# Tuning a nanobody against acyl carrier protein

The target is a bacterial acyl carrier protein: MADIETRVKEIIAEQLKVDDVANVTNEASFIDDLGADSLDTVQLIMELESEFDIEIPDEESTKIKTVQDAIDFIKANAK

The binder begins as this nanobody: QVQLQESGGGLVQAGGSLRLSCAASGTTFRIPEMGWYRQAPGKERELVASILYFGGTNYADSVKGRFTISRDNAKNTVYLQMNSLKPEDTAVYYCAVLVLINSRRGETEWYWGQGTQVTVSS

Here is the predicted structure of the unmutated complex.
Amino acid sequence: MADIETRVKEIIAEQLKVDDVANVTNEASFIDDLGADSLDTVQLIMELESEFDIEIPDEESTKIKTVQDAIDFIKANAK
Amino acid sequence: QVQLQESGGGLVQAGGSLRLSCAASGTTFRIPEMGWYRQAPGKERELVASILYFGGTNYADSVKGRFTISRDNAKNTVYLQMNSLKPEDTAVYYCAVLVLINSRRGETEWYWGQGTQVTVSS
């Protein structure tokens, strides 16, 4: 199984249509750095929920703004 | 089916305030974008303010500093606080929401409220 960080970055690159996954740096902001629009960010959250079989409450999902935020949340909540 | 329930319009004196509300029902998906548009007689419908699921906002230049948009994701409700109202703000205000109708394909559709009249007298 690929590690969580690698898998999260692959999902982000696919969902946000980032050509080179190397550009999905841990510090990158989905909206400001990776060009996500509103639909992109909603779909990304839902895809992370599906991939890792977790539920992300609304109040937590709005705090997930960077690649690192996503990685941290998933590491804390996935098996 | 997605339904929008608008409220808060009415008649107010210039310099006054109104708060518009719009609740969306009929979807279980997160709503990526919600907003308020307005249309005065003889004019095209124009964006007043919009707000993203994650909190990013956009305002028309004519309302910046006077109007504040917010949303409550748990209630799927969007609000427009309108302060320092001017006669030129008189219009029908429409709630609009971008709804995800097929999460797998990422398909969306805009839904529009029936509109609520805001009239600002001098």
């Amino acid at each position: 199984m690929a590690d969580i960080e690698t898998r999260v970055k692959e999902i982000i690159a696919e969902q946000l249509k980032v050509d080179d996954v190397a550009n999905v740096t841990n510090e990158a902001s989905f909206i400001d750095d990776l060009g996500a629009d509103s639909l992109d960010t909603v779909q990304l959250i839902m895809e992370l929920e599906s991939e890792f079989d977790i539920e992300i409450p609304d109040e937590e999902s709005t705090k997930i703004k960077t690649v690192q935020d996503a990685i941290d949340f998933i590491k804390a909540n996935a098996k | 089916q997605v339904q929008l329930q608008e409220s808060g319009g009415g008649l107010v004196q210039a310099g006054g305030s109104l708060r518009l509300s719009c609740a969306a029902s009929g979807t279980t998906f997160r709503i990526p974008e919600m907003g308020w548009y307005r249309q005065a007689p003889g004019k095209e419908r124009e964006l007043v303010a919009s707000i993203l699921y994650f909190g990013g906002t956009n305002y028309a230049d004519s309302v910046k500093g006077r109007f504040t948009i917010s949303r409550d994701n748990a209630k799927n409700t969007v609000y427009l606080q309108m302060n320092s109202l001017k006669p030129e703000d008189t219009a029908v205000y429409y709630c609009a929401v971008l709804v995800l109708i097929n999460s797998r394909r990422g398909e969306t559709e805009w839904y529009w409220g029936q509109g609520t009249q805001v009239t600002v007298s001098s």

The site is mostly helical. One target stretch offers S38, the nonpolar L39, V42, I45 and M46, and the acidic E49; another offers D58, S61 and T62. The nanobody approaches with its three binding loops, CDR1, CDR2 and CDR3. Numbering is sequential along each chain and follows no antibody scheme.

Nothing here is measured: the structures are predicted, and binding effects are judged from those models. Each round makes one or more swaps in the best design so far and is compared with it.

## Round 1: Y53F

Is Y53F an upgrade? No, it is a predicted downgrade. Binder Y53, in CDR2, lies against target V42, D58 and T62 and hydrogen bonds to D58 and S61. Phenylalanine keeps the ring but lacks the hydroxyl, so the polar tip probably matters. The variant cannot be placed reliably on the target, leaving its contacts unknown. The starting design stays.

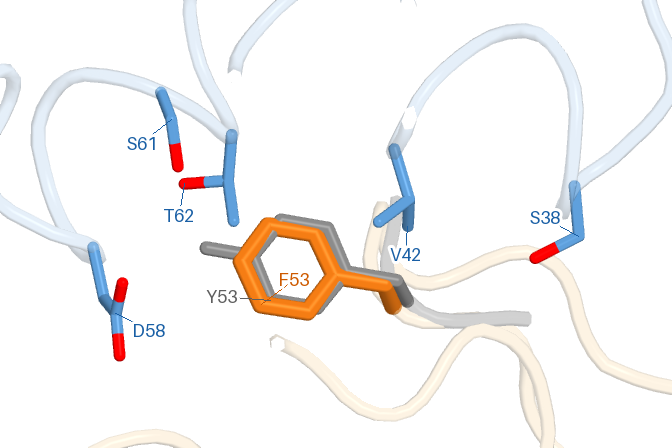
Y53F near target V42, D58, S61 and T62, with the old side chain gray, the new one orange and target residues blue. Here and below, any dashes link polar atoms that lie close in one sampled model; the text counts only contacts that most of the models share.

## Round 2: F54K

What's the binding verdict on F54K? Unfavorable: weaker predicted binding. Binder F54, also in CDR2, rests on target T41, I45, S61 and T62. Lysine brings a flexible chain and a positive charge, which may be hard to accommodate among these uncharged neighbors. Its position in the model is uncertain, and the swap is dropped.

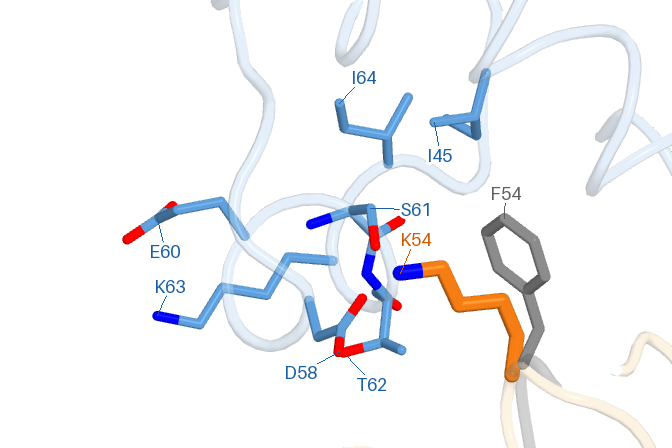
F54K, laid onto the earlier design's pose, near target I45, S61, T62 and I64.

## Round 3: L52R and Y53F

Is the variant with L52R and Y53F expected to bind the target worse? Yes, worse. Binder L52, in CDR2, touches target S38, and arginine is much longer and charged. No dependable binding arrangement emerges. Since Y53F is already a setback alone, this says little about L52R. Neither is kept.

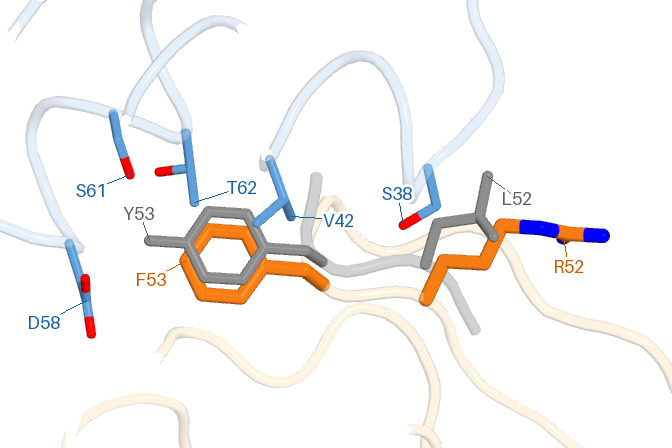
L52R and Y53F with target S38, V42, D58, S61 and T62.

## Round 4: F29H and T108I

Is F29H with T108I an upgrade? No, the models make it a downgrade. Binder F29 in CDR1 leans on target M46, while binder T108 in CDR3 meets target L39. Histidine is a more polar partner for methionine, and isoleucine replaces threonine's hydroxyl with nonpolar bulk. With the complex uncertain, either could be responsible, and both are set aside.

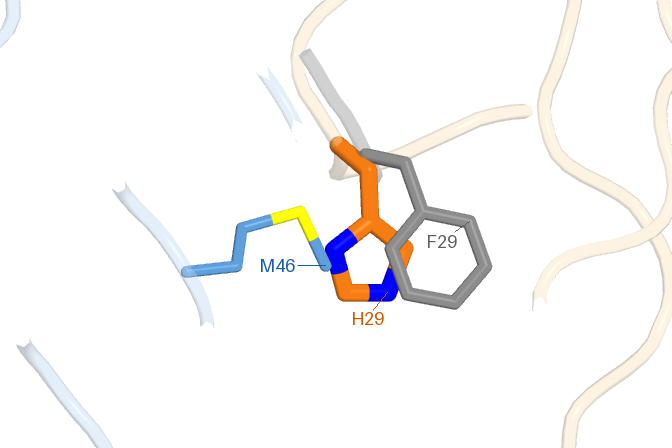
F29H beside target M46, overlaid on the earlier design's pose.

## Round 5: T108K

What's the binding verdict on T108K? Unfavorable, with binding computed to weaken. The compact binder T108 sits against target L39, a leucine that offers nothing to a charge. Lysine may be too long or too polar here, although the model is too unsure to show which. Threonine stays.

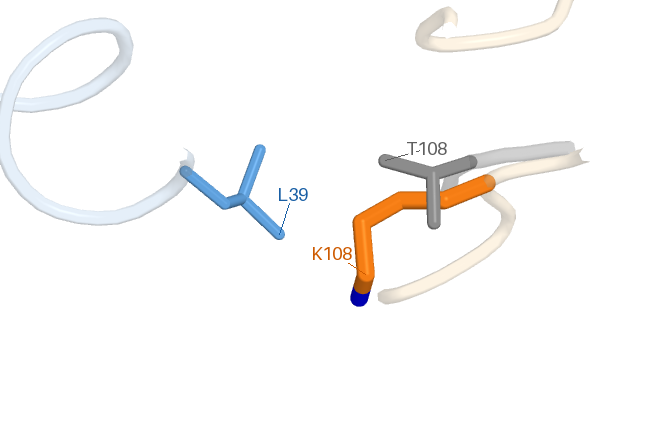
T108K beside target L39, overlaid on the earlier design's pose.

## Round 6: F54K and R105Y

Should F54K with R105Y bind the target worse? Yes, according to the prediction. Binder R105, in CDR3, has no consistent target contact to lose, and the variant settles into no clear position. F54K could account for the decline by itself, so there is no sign that the tyrosine rescues it. Both are discarded.

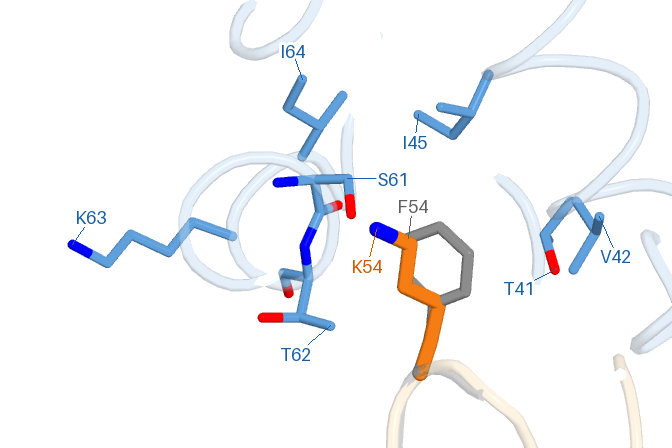
F54K, placed on the earlier design's pose, among target T41, I45, S61 and T62.

## Round 7: Y53F and T108I

Is Y53F with T108I an upgrade? No, it is a large predicted downgrade. The pair removes the binder hydroxyl near target D58 and S61 and enlarges the side chain facing target L39. The drop exceeds that of Y53F alone, hinting that T108I adds a cost, but there are no trustworthy contacts to confirm it. Neither carries forward.

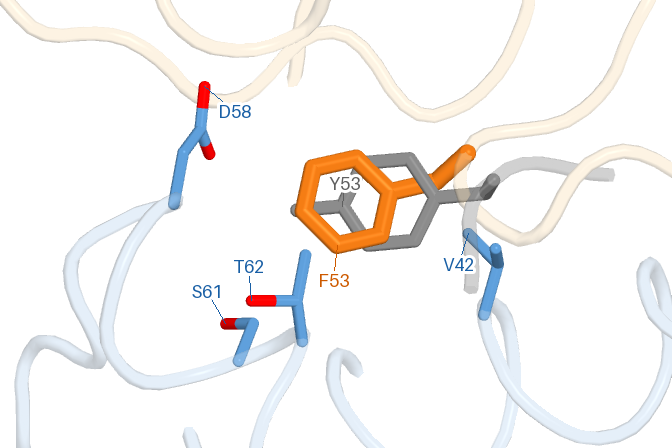
Y53F with target V42, D58, S61 and T62.

## Round 8: F54K and N58D

What's the binding verdict on F54K with N58D? Very unfavorable: much weaker modelled binding. Binder N58, in CDR2, does not steadily touch the target, yet the pair fares worse than F54K alone. An extra negative charge might be unwelcome near this acidic protein, but the contacts offer no explanation and the placement is unreliable. The starting design remains the best design so far.

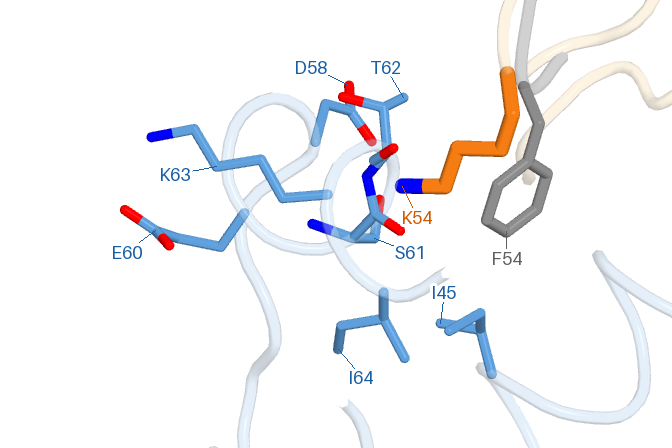
F54K, superimposed on the earlier design's pose, near target I45, D58, S61 and T62.

## Round 9: P32Q and F54S

Is the variant with P32Q and F54S predicted to bind worse? Yes, far worse. Binder P32, in CDR1, nestles against target S38, L39 and V42, and its backbone hydrogen bonds to S38. Glutamine gives up proline's rigidity, while serine at binder position 54 may be too short to reach the target. The unresolved complex cannot separate these possibilities, and both swaps go.

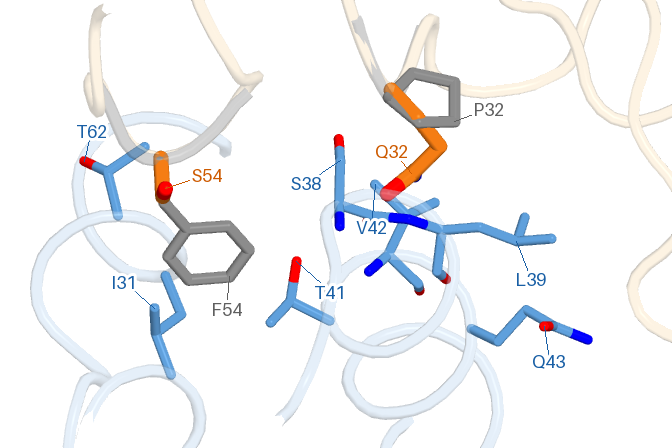
P32Q and F54S, laid onto the earlier design's pose, with target S38, L39, T41, V42 and T62.

## Round 10: F54Q

Is F54Q an upgrade? Yes, a predicted upgrade. Where phenylalanine lay against target T41, I45, S61 and T62, glutamine keeps the T62 contact and hydrogen bonds to the backbone of target S61 and I64. Binder Y53 stops packing against target D58 but still hydrogen bonds to it.

The new bonds seem to outweigh the lost packing. Glutamine's neutral amide can both donate and accept hydrogen bonds, whereas lysine is charged and only donates, and serine has less reach. F54Q joins the best design so far.

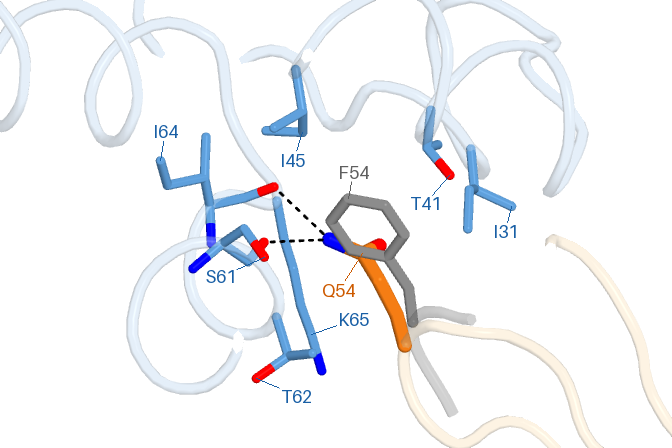
F54Q with target T41, I45, S61, T62 and I64.

## Round 11: Y53F and L100R

What's the binding verdict on Y53F with L100R? Strongly unfavorable: binding is expected to be much weaker. Binder L100, in CDR3, now rests on target M46, so arginine puts a charge where two nonpolar side chains met. Y53F again removes the hydroxyl near target D58 and S61. Both may hurt, but no credible arrangement shows how. The F54Q design stands.

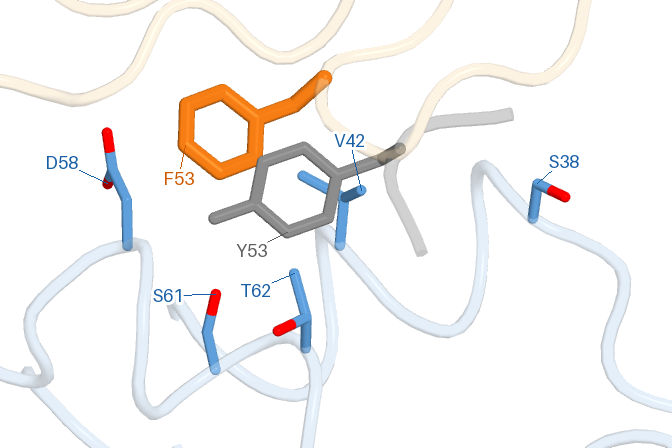
Y53F near target S38, V42, D58, S61 and T62.

## Round 12: P32S

Is the P32S variant likely to bind the target worse? Yes, far worse in the models. This swap isolates binder position 32, and the variant's fit on the target becomes uncertain. Proline probably both holds CDR1 in shape and supplies a nonpolar surface for target L39 and V42. Serine does neither well, and the glutamine of round 9 would share that weakness. Proline stays.

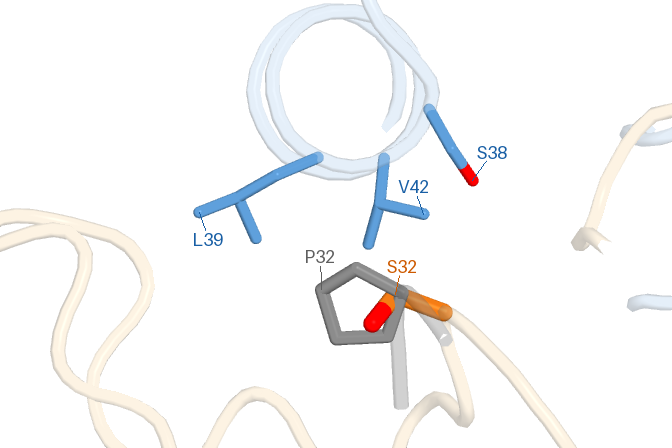
P32S with target S38, L39 and V42.

## Round 13: R30K and Y53R

Is R30K with Y53R an upgrade? No, it is a steep computed downgrade. Binder R30, in CDR1, forms salt bridges with target E49 and D58, hydrogen bonds to the I56 backbone and touches V42. Lysine keeps the charge but lacks the broad guanidinium group that can engage several partners. Y53R also removes the binder's ring from target V42 and T62. The pose is doubtful and blame cannot be divided, so both are rejected.

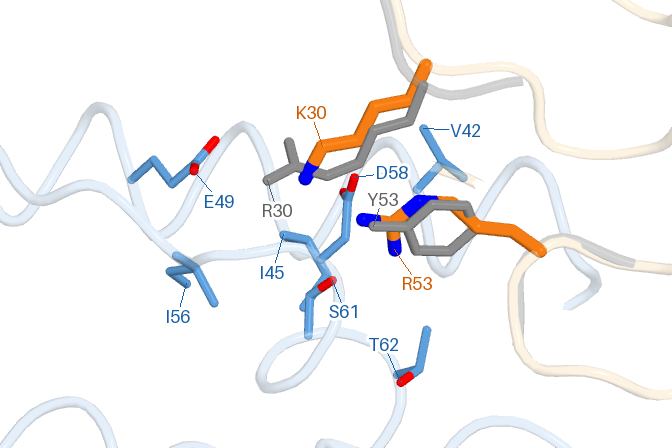
R30K and Y53R, overlaid on the earlier design's pose, with target V42, E49, I56, D58 and S61.

## Round 14: G106Q

What's the binding verdict on G106Q? Indifferent: no real change is predicted. Binder G106, in CDR3, only grazes target L39 and Q43, and glutamine settles against Q43. This contact may be too peripheral to matter, showing that more touching need not mean a better design. Glycine is retained.

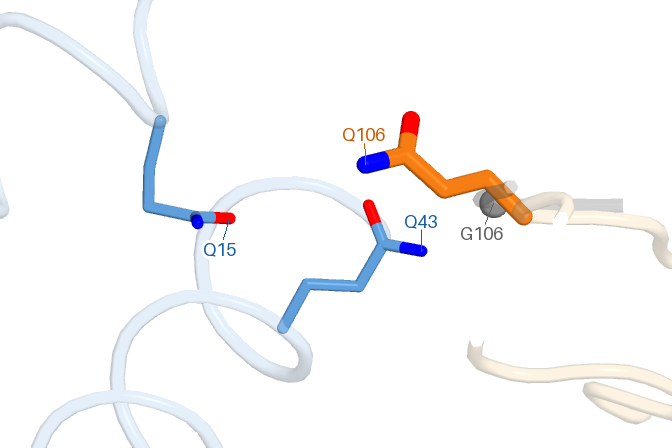
G106Q with target Q15 and Q43.

## Round 15: R30Y and Y53P

Is the variant with R30Y and Y53P expected to bind worse? Yes, far worse. Tyrosine at binder position 30 cannot form salt bridges with target E49 and D58. Proline at 53 has no hydroxyl for target D58 or S61 and may distort CDR2. Disturbing both polar anchors plausibly explains the drop, though the model finds no convincing placement. The F54Q design is unchanged.

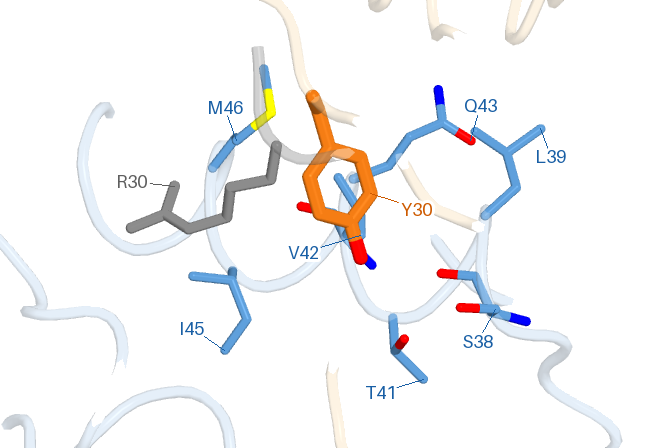
R30Y, laid onto the earlier design's pose, near target V42, I45 and M46.

## Round 16: L52T and L100I

Is L52T with L100I an upgrade? Yes, the prediction makes it an upgrade. Binder T52 keeps leucine's contact with target S38, while binder I100 lies against target L39, where L100 met M46.

The neighbors adjust too. Binder E33 gains a hydrogen bond to target S38 as binder P32 loses its own. Binder Y53 now packs against target D58 and S61 but loses its hydrogen bond to S61, and binder F29 leaves target M46. The smaller threonine and differently branched isoleucine may let the loops seat better, but neither can take the credit alone. Both are kept.

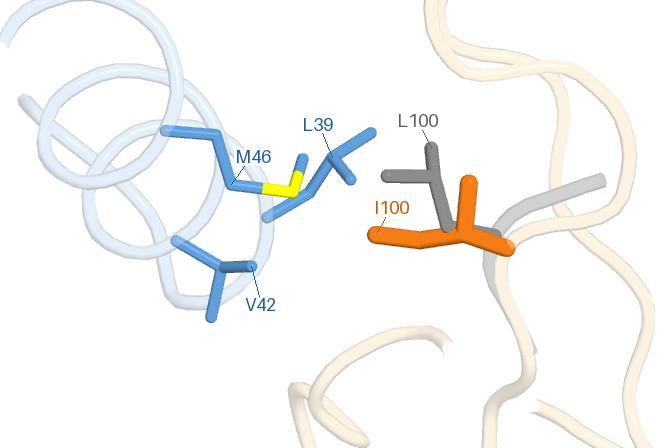
L100I with target L39, V42 and M46.

## The resulting design

The best design overall carries L52T, F54Q and L100I: QVQLQESGGGLVQAGGSLRLSCAASGTTFRIPEMGWYRQAPGKERELVASITYQGGTNYADSVKGRFTISRDNAKNTVYLQMNSLKPEDTAVYYCAVLVIINSRRGETEWYWGQGTQVTVSS

Its predicted binding is far better than that of the start, with moderate confidence in the modelled interface.

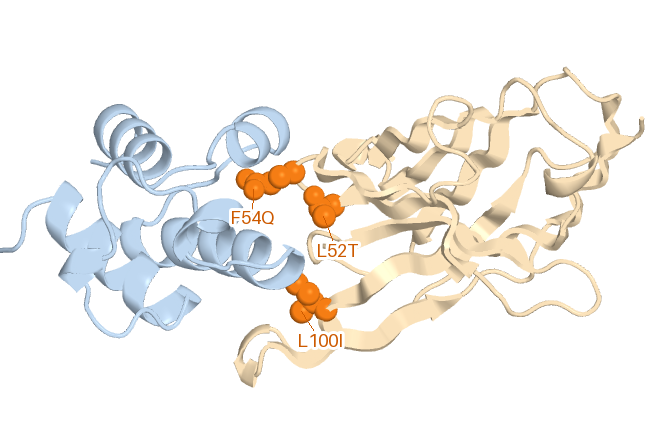
The whole final complex, with the target pale blue, the binder pale orange and side chains that differ from the start as orange spheres.

## What this target wants

The predictions favor polar anchors around a compact nonpolar contact. Binder R30 pairs with target E49 and D58, although it is only ever changed alongside Y53. Binder position 53 favors tyrosine, with its ring on target V42 and its hydroxyl toward D58. Position 54 favors glutamine, whose neutral amide reaches the target backbone at S61 and I64.

Around target S38, L39 and V42, the models favor a rigid proline at binder position 32 and a small threonine at 108, with T52 and I100 supported as a pair. Binder E33 hydrogen bonds to target S38, the backbone of binder S103 hydrogen bonds to target Q43, and framework N73 touches target D58, though none is tested by a swap.

The predictions argue against removing the hydroxyl of binder Y53, replacing P32 with a flexible polar residue, or putting lysine at 54 or 108. Although the target is acidic, no variant that adds a positive charge is predicted to bind better, so charge seems useful only where it has a well-placed partner.